# Shaping a minibinder for a heavy-metal chelation domain protein

Exposed backbone poses a chemical problem: a binder that displaces its water must supply replacement hydrogen bonds, while also accommodating the oily and charged side chains nearby. The site here offers a strand, loops and helices on a heavy-metal chelation domain-containing protein from Synergistales.

Target: MRIFDAILRGLKDFPDGNVSDIVLGWYGSVVVLKDGRYGLGSVPSAKHLETFEISSLQTRHLLRLSAQELAELLVSPYPQEFAIASAAASALASIKVPGIPLEDFLESLNSKKLYIIGYERPLVLLFNNLNLKPCVLDDLSRKPGVLPSWVGPHLLNDADWLWITCQALRDRQMLSLEKLIKNTKKVVLLGPGVPWLPDVLRAMGINFVAQPRPLQDKAREIFNYIAAGGNYWDHELFSWEVHRL

Starting binder, 66 residues: MIDLKFESKDYWIIIYENILYVIDKKTGEIVMERSVLGIILRDLDEDDNIELTAFLKDGEILEFVN

Folding the sequences together gives this model.
């Protein structure tokens, strides 16, 4: 069963919307609906080889798709289509209430078997600053101390905490990701780009969602910032928060 | 990692691997080649027109309308 099929079924319950803007940047994406909803997306780290139908992004076609139709691109092999789809999914099923600030959540963790699947440098730095000492698995980020994904099944049978990025879910960098989730006591899904579908996410074995929440009243500033190459770890525009499922 | 094709009146705008190319439709010649950080596509309503705003690496912002 594809992980995103359950998400797509859950999204069908939300009101559709017409698209006013699509933002694509190096580190983020945004889909803005004409009714004022918008969502932040995840941009996969690209392993760009030979997958290249340039015409797959037709500008006229994309803006004529509804939010629900854009969300169907969650299953696309193309990173930019996934970035748009995850933003659309987030716009459809957004979190409406504040969560626990990420740093406060992390300060409550013990030094135990903590694993991060999908290298996210600002998150790893935050863990290290709090002396949490996570084990990081990622095939695309060949940094010192980052292990290849095939090591996961050997290490994670008794993990206390597993943090998974949306990119890691999409890229299938992990060999038996579903087994790893089942074998882990607490699982955190790291956004943005995570639609708020608590029943679906809980059935997948996810216990928490960690995502950035926009702080600014002026959404245009965020759209321009992302388009200009900004990332979600700018504390003047975003507050990273954790929501329990 | 942005790959797209946008058509304006006189030019094709092609973004391939974060490089923006402006191509003259009549001659097929590349008249501009720039590094791009990101884009905004906007539905301009009423006339079914689309605006492409390209944010270039050097800070310049270019706007195209089909």
């Amino acid at each position: 069963m594809r992980i995103f099929d359950a998400i797509l079924r859950g999204l069908k319950d939300f009101p559709d919307g017409n698209v006013s803007d699509i933002v694509l940047g190096w580190y983020g994406s945004v889909v803005v609906l004409k009714d004022g909803r918008y969502g932040l997306g995840s941009v996969p780290s690209a392993k760009h080889l030979e997958t290249f139908e340039i015409s797959s992004l037709q500008t006229r076609h994309l803006l004529r798709l509804s939010a629900q139709e854009l969300a169907e691109l969650l299953v696309s092999p193309y990173p930019q289509e996934f970035a748009i789809a995850s933003a659309a999914a987030s716009a459809l099923a957004s979190i409406k209430v504040p969560g626990i600030p990420l740093e406060d959540f992390l300060e409550s963790l013990n030094s135990k078997k903590l694993y991060i699947i999908g290298y996210e440098r600002p998150l790893v730095l935050l863990f290290n600053n709090l002396n949490l000492k996570p084990c990081v698995l990622d095939d695309l980020s060949r940094k010192p101390g980052v292990l290849p994904s095939w090591v996961g099944p050997h290490l994670l049978n008794d993990a206390d905490w597993l943090w998974i990025t949306c990119q890691a879910l999409r890229d299938r960098q992990m060999l038996s990701l579903e087994k790893l989730i089942k074998n882990t006591k607490k699982v955190v899904l790291l956004g943005p780009g995570v639609p708020w579908l608590p029943d679906v996410l809980r059935a997948m074995g996810i216990n928490f969602v960690a995502q950035p929440r926009p702080l600014q009243d002026k959404a245009r500033e965020i759209f321009n910032y992302i388009a200009a190459g900004g990332n979600y770890w700018d504390h003047e525009l975003f507050s990273w928060e954790v929501h329990r499922l | 990692m942005i790959d797209l094709k946008f058509e304006s009146k006189d030019y094709w705008i092609i973004i391939y691997e974060n490089i923006l190319y402006v191509i003259d439709k009549k001659t097929g010649e590349i008249v501009m080649e720039r590094s791009v950080l990101g884009i905004i596509l906007r539905d301009l309503d009423e006339d079914d027109n689309i605006e492409l705003t390209a944010f270039l690496k050097d800070g310049e912002i270019l706007e195209f309308v089909n």

Nothing here is measured at the bench; all structures and binding effects are model predictions. Each variant is compared with the parent, the best design so far, and every substitution is in the binder.

## D45E and F55R

Binder D45 forms a salt bridge with target K34, while F55 rests against the target helix at N224, A227 and A228. Which way, if any, would D45E and F55R move binding?

Downward, the model predicts. E45 loses the bridge, and R55 keeps the helix contacts and adds a hydrogen bond to N224. The lost bridge or a charge beside the alanines could be responsible.

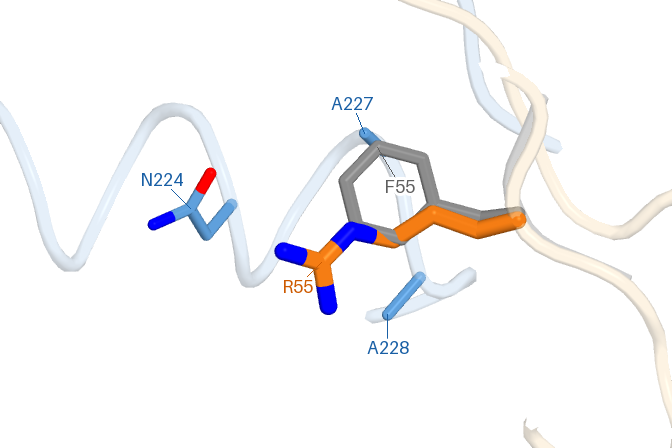
F55R beside target N224, A227 and A228, with the old side chain gray, the new one orange and target residues blue. In every panel, a dashed line is a polar contact in that particular model; the discussion ignores those that don't recur across predictions.

## G38W and F55V

Binder G38 shares a backbone hydrogen bond with target A227, near the helix contacts of F55. Following G38W and F55V, how does the binder compare with the parent?

It is predicted to bind far worse, with no reliable placement on the target. Tryptophan probably cannot fit where glycine allows a close approach, though valine may also cover the helix poorly.

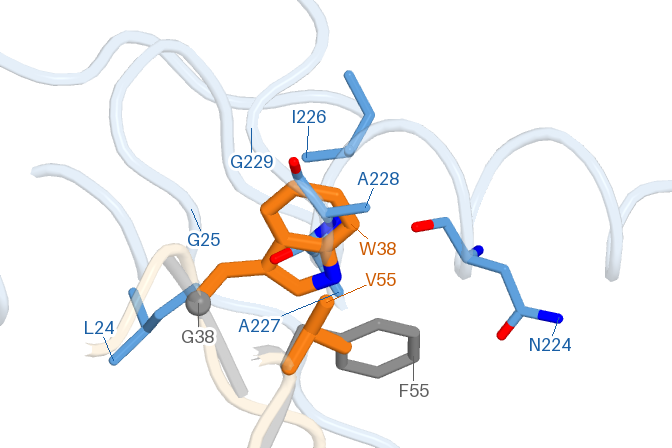
G38W and F55V laid onto the parent's pose, near target L24, N224, A227 and A228.

## D3E, K5A, R42E and D48S

Binder D3 grazes target I54, L57 and Q80, and K5 makes a backbone hydrogen bond to T59. R42 and D48 form salt bridges with target D21 and R64, respectively. Does replacing all four give tighter, looser or the same binding?

Much looser, by prediction. E3 gains a backbone hydrogen bond to Q80, but the bond to T59 and both bridges disappear. E42 puts a negative charge beside D21, a plausible source of repulsion.

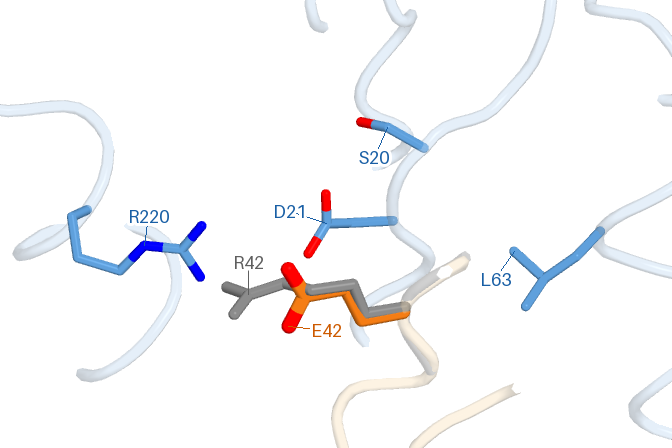
R42E near target D21 and R220.

## D3N and N66S

Binder D3 only brushes target I54, L57 and Q80, as N66 does target R60. What do D3N and N66S do to binding?

They enhance predicted binding, and this variant becomes the parent. N3 makes a backbone hydrogen bond to Q80, while S66 stays marginal. That bond, or shedding a charge near oily residues, may help, though neither substitution is tested alone.

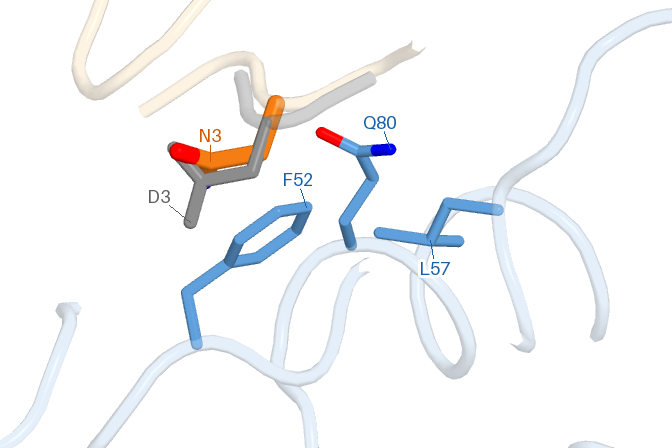
D3N near target F52, L57 and Q80.

## L37A, I40V, D45Q and I50G

Binder L37 pairs backbones with target W26 and touches W26 and A228. I40 meets target V23, F223 and A227, D45 bridges to K34, and I50 lies against R60 and L63. In what direction would these four substitutions move binding?

Steeply downward in the prediction, with no dependable pose. Shrinking three hydrophobic side chains probably removes too much buried surface, and glycine may also destabilize its strand.

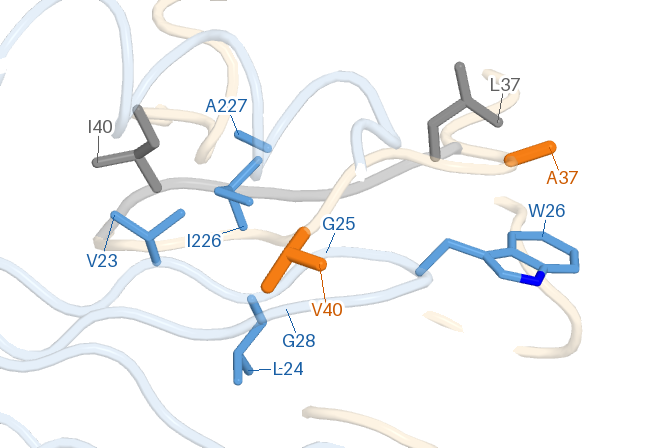
I40V and L37A laid onto the parent's pose, near target V23, W26 and A227.

## F6L and R42Q

Binder F6 leans on target T59, and R42 bridges to target D21. How does a binder with F6L and R42Q compare with the parent?

Its predicted binding is worse. L6 loses steady contact with the target, and Q42 touches D21 without a salt bridge. Either loss could contribute.

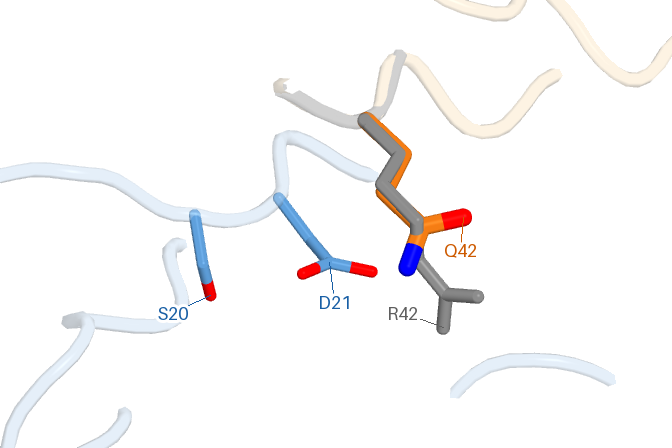
R42Q beside target S20 and D21.

## L4I, K5E, F6H and L41I

Binder L4 and F6 touch target T59, and K5 pairs with its backbone. L41 pairs backbones with target I22 and contacts T59 and L63. Tighter, looser or the same after these four substitutions?

Tighter, the model predicts, and all four pass into the new parent. I4 rests on L57, H6 hydrogen-bonds to T59, and I41 keeps the old contacts. E5 hydrogen-bonds to S56, touches Q58 and pairs backbones with L57 and T59, while binder N3 also pairs with L57. The gain probably comes from this fuller pairing of the binder's first strand.

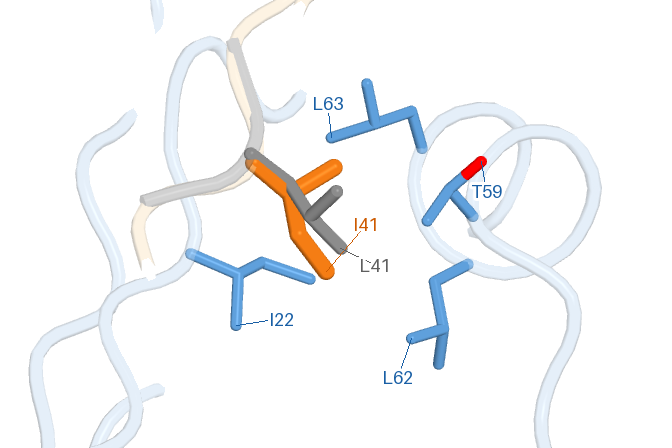
L41I among target I22, T59, L62 and L63.

## I39V, R42K, D48G and F55Y

Binder I39 touches and pairs backbones with target L24. R42 bridges to target D21, D48 bridges to R60 and R64, and F55 covers N224, A227 and A228. What does this set do to binding?

Predicted binding is essentially unchanged, so the parent stays. V39 preserves the L24 contacts, and Y55 adds a hydrogen bond to N224. The salt bridges vanish, suggesting that they matter little or that gains elsewhere compensate.

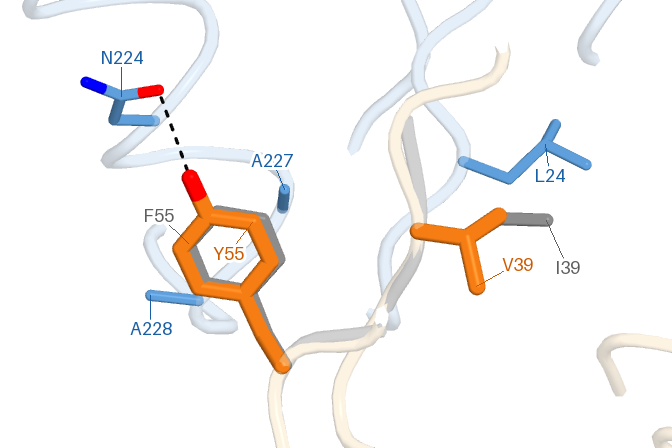
F55Y and I39V near target L24, N224, A227 and A228.

## I4R and E5D

Binder I4 rests on target L57, while E5 engages target S56 through T59. Where would I4R and E5D take binding?

Sharply downward, by prediction. R4 reaches L62 and hydrogen-bonds to Q80, but D5 keeps only the T59 backbone pairing, and binder N3 lets go of L57. A long, charged side chain among leucines may displace the strand, and aspartate is itself a poor strand former.

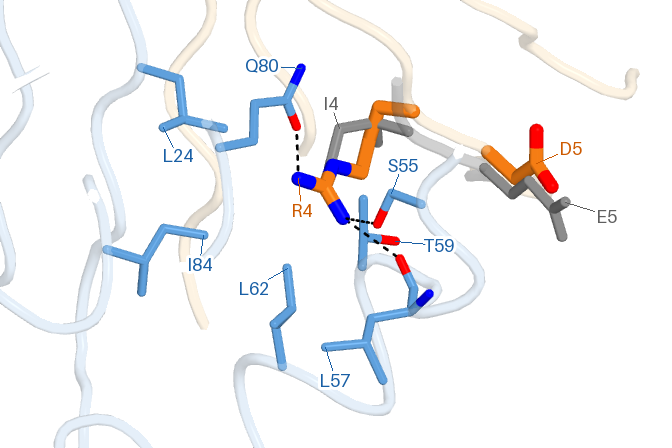
I4R and E5D near target L57, T59, L62 and Q80.

## I4V and Y16Q

Binder I4 contacts target L57, and Y16 contacts target I54. With I4V and Y16Q, how does the binder compare with the parent?

It is predicted to bind comparably, and the parent is kept. V4 settles against T59, while Q16 has no lasting contact. A smaller aliphatic residue seems sufficient at position 4, and the I54 contact looks dispensable.

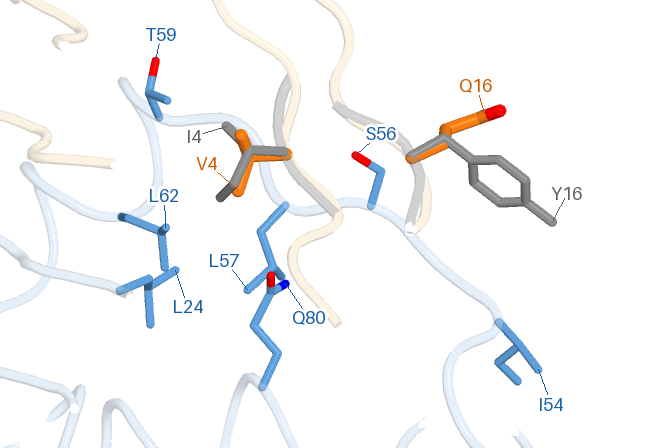
I4V and Y16Q near target I54, L57 and T59.

## I39R and I41F

Binder I39 and I41 pair backbones with target L24 and I22, their side chains meeting L24, T59 and L63. What is the verdict on I39R and I41F: tighter, looser or the same?

Far looser in the model. Both positions keep their contacts, but binder I2 leaves L24, and N3 loses its bonds to L57 and Q80. The bulkier side chains may push the binder's first strand out of place.

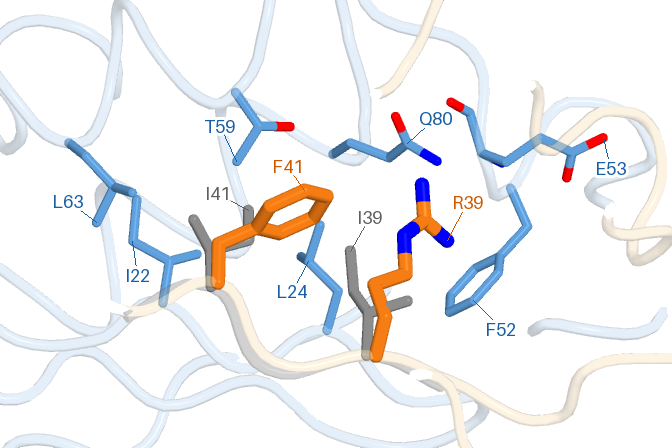
I41F and I39R near target I22, L24, T59 and L63.

## M32I and R42K

Binder M32 has no consistent target contact, while R42 bridges to target D21 near the like-charged R220. What do M32I and R42K do to binding?

They leave predicted binding about where it is, and neither is kept. I32 stays off the interface, and K42 touches D21 without bridging, again suggesting that this bridge is optional.

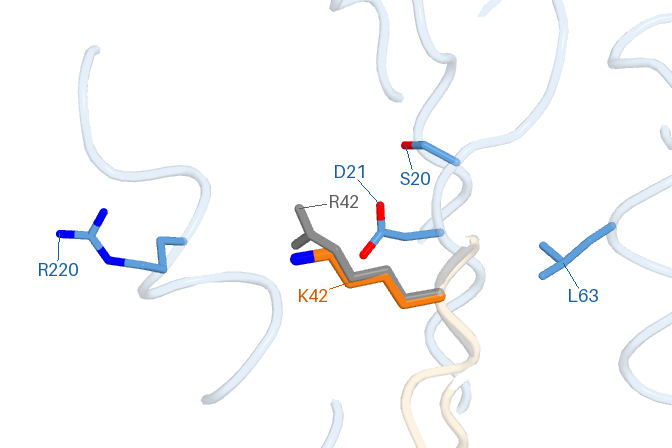
R42K near target D21 and R220.

## I4Y and R42E

Binder I4 sits against target L57, and R42 offsets the charge of target D21. Which way would I4Y and R42E shift binding?

Far downward, the model predicts, and it finds no convincing pose. Tyrosine may be too large for position 4. Glutamate at 42 also appears in an earlier steep loss, consistent with repulsion from D21.

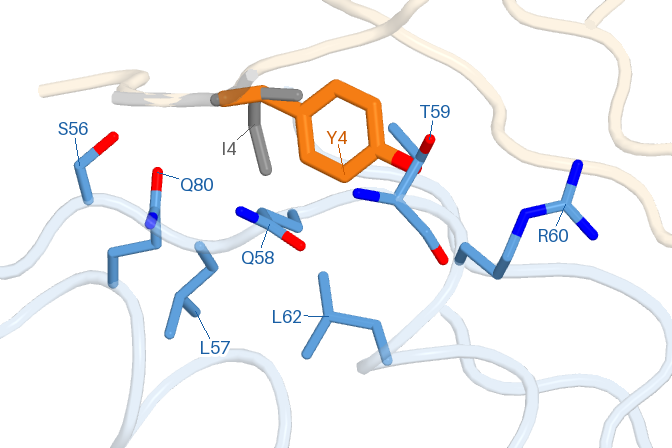
I4Y laid onto the parent's pose, near target L57, T59, L62 and Q80.

## L37A, R42T, D45I and D48N

Binder L37 pairs backbones with target W26 and touches A228. R42 bridges to target D21, D45 to K34, and D48 to R60 and R64. After these substitutions, how does the binder measure up?

Its predicted binding is comparable, and the parent remains. A37 still touches A228, T42 hydrogen-bonds to D21, I45 lies against K34, and N48 skims R60. These salt bridges appear replaceable, and L37A alone is unlikely to explain the earlier collapse that included it.

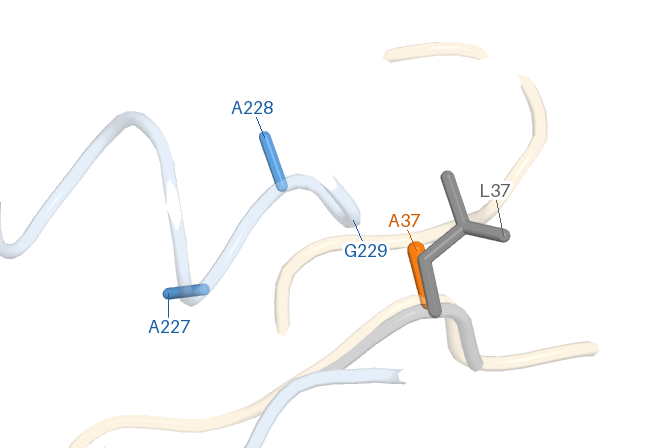
L37A beside target A227, A228 and G229.

## I4L, E5R, H6G and D45L

Binder I4, E5 and H6 line target S56 through T59, and D45 bridges to target K34. Is binding tighter, looser or the same with these replacements?

Looser, by prediction. L4 and R5 keep most contacts, but G6 loses the hydrogen bond to T59, L45 leaves K34, and binder N3 unpairs from L57. Glycine's flexibility may loosen the strand.

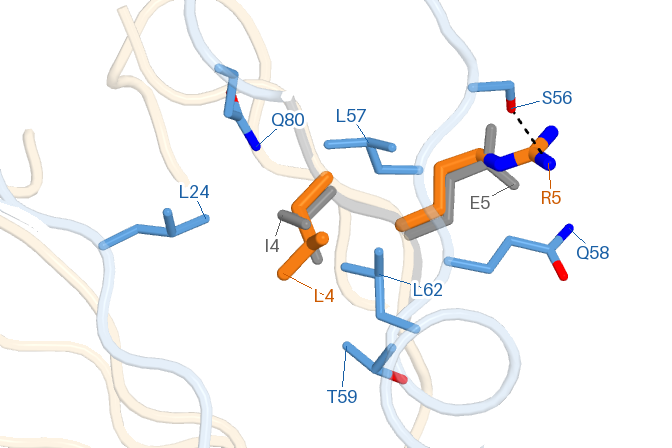
E5R and I4L near target S56, L57, Q58 and T59.

## H6Y, Y16M, I40W and D48G

Binder H6 hydrogen-bonds to target T59, Y16 touches I54, I40 meets V23, F223 and A227, and D48 bridges to R60 and R64. What effect do these substitutions have?

They impair predicted binding. Y6 touches T59 without the hydrogen bond, while M16 and G48 lose contact. W40 bonds to D21 and reaches N224 but leaves A227. Since other variants tolerate losses at 16 and 48, suspicion falls on tryptophan's bulk and the missing T59 bond.

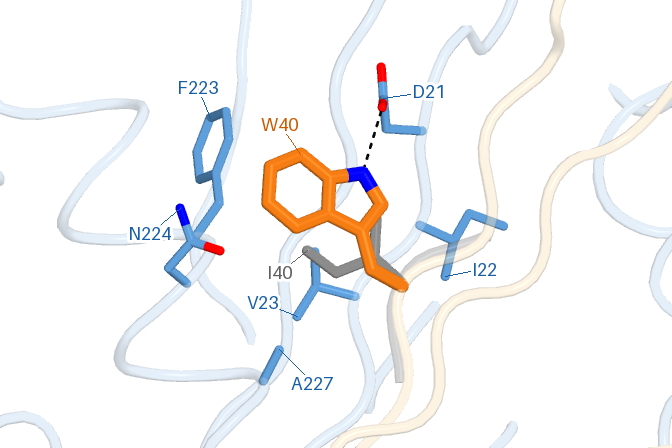
I40W among target D21, V23, F223, N224 and A227.

## E5N and L37M

Binder E5 hydrogen-bonds to target S56 and pairs backbones with L57 and T59, while L37 engages target W26 and A228. In what direction, if any, would E5N and L37M move binding?

Predicted binding stays put, as does the parent. N5 keeps those hydrogen bonds, so a negative charge seems unnecessary there. M37 spreads across W26, A228 and G229 without evident benefit.

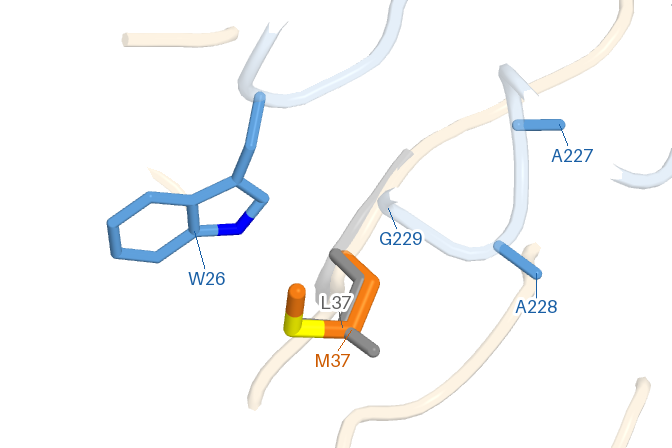
L37M near target W26, A228 and G229.

## I4L, E5K, H6F and N49K

Binder I4, E5 and H6 hold target S56 through T59, while N49 has no regular target contact. With the starting residues restored at 4 to 6, plus N49K, how does the binder compare with the parent?

It is predicted to bind worse. L4 and F6 touch T59, K5 only grazes the target, K49 stays clear, and binder N3 unpairs from L57. With I41 still present, this suggests that positions 4 to 6 contribute to the earlier gain.

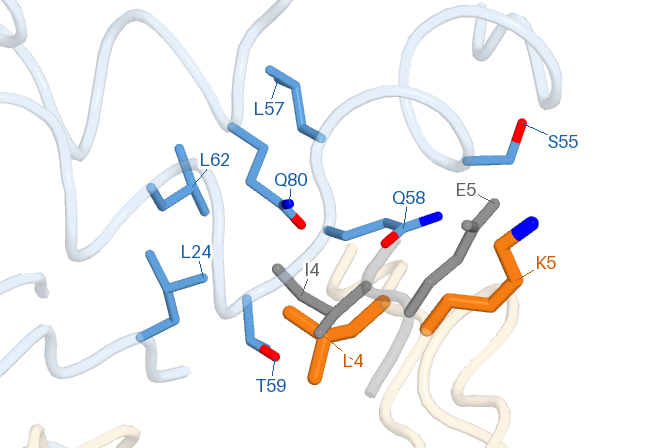
E5K and I4L near target S55, L57, Q58 and T59.

## What this target wants

The best design carries D3N, L4I, K5E, F6H, L41I and N66S. It is predicted to bind better than the start, with a confidently modelled interface.

Final binder: MINIEHESKDYWIIIYENILYVIDKKTGEIVMERSVLGIIIRDLDEDDNIELTAFLKDGEILEFVS

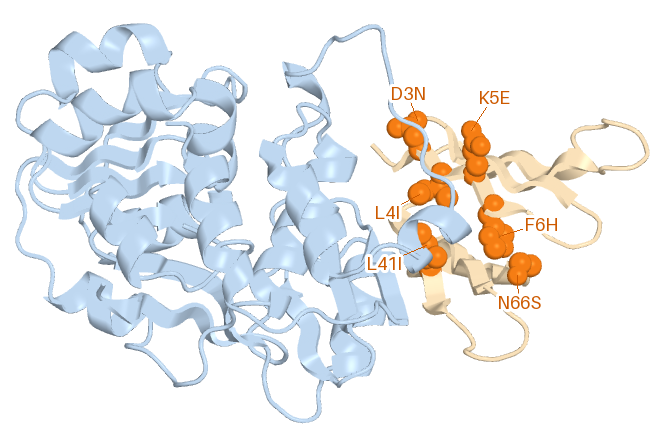
The final complex, with the target pale blue, the binder pale orange and side chains that differ from the start as orange spheres.

The predictions favor backbone pairing along two binder strands: positions 37 to 43 with target S20 to W26, and positions 3 and 5 with target L57 and T59. For the latter pairing, they favor asparagine at 3, isoleucine or valine at 4, glutamate or asparagine at 5, and histidine at 6.

Around the longer pairing, they favor glycine at 38, modest aliphatic side chains at 39 to 41 and 50, and an aromatic ring at 55 against the target helix. Binder positions 16 and 37, and the salt bridges at 42, 45 and 48, appear more forgiving.

Since substitutions always come in groups, individual preferences remain inferences. The predictions argue against bulky residues at 4 and 38 to 41, glutamate at 42 facing target D21, and shrinking several hydrophobic contacts at once.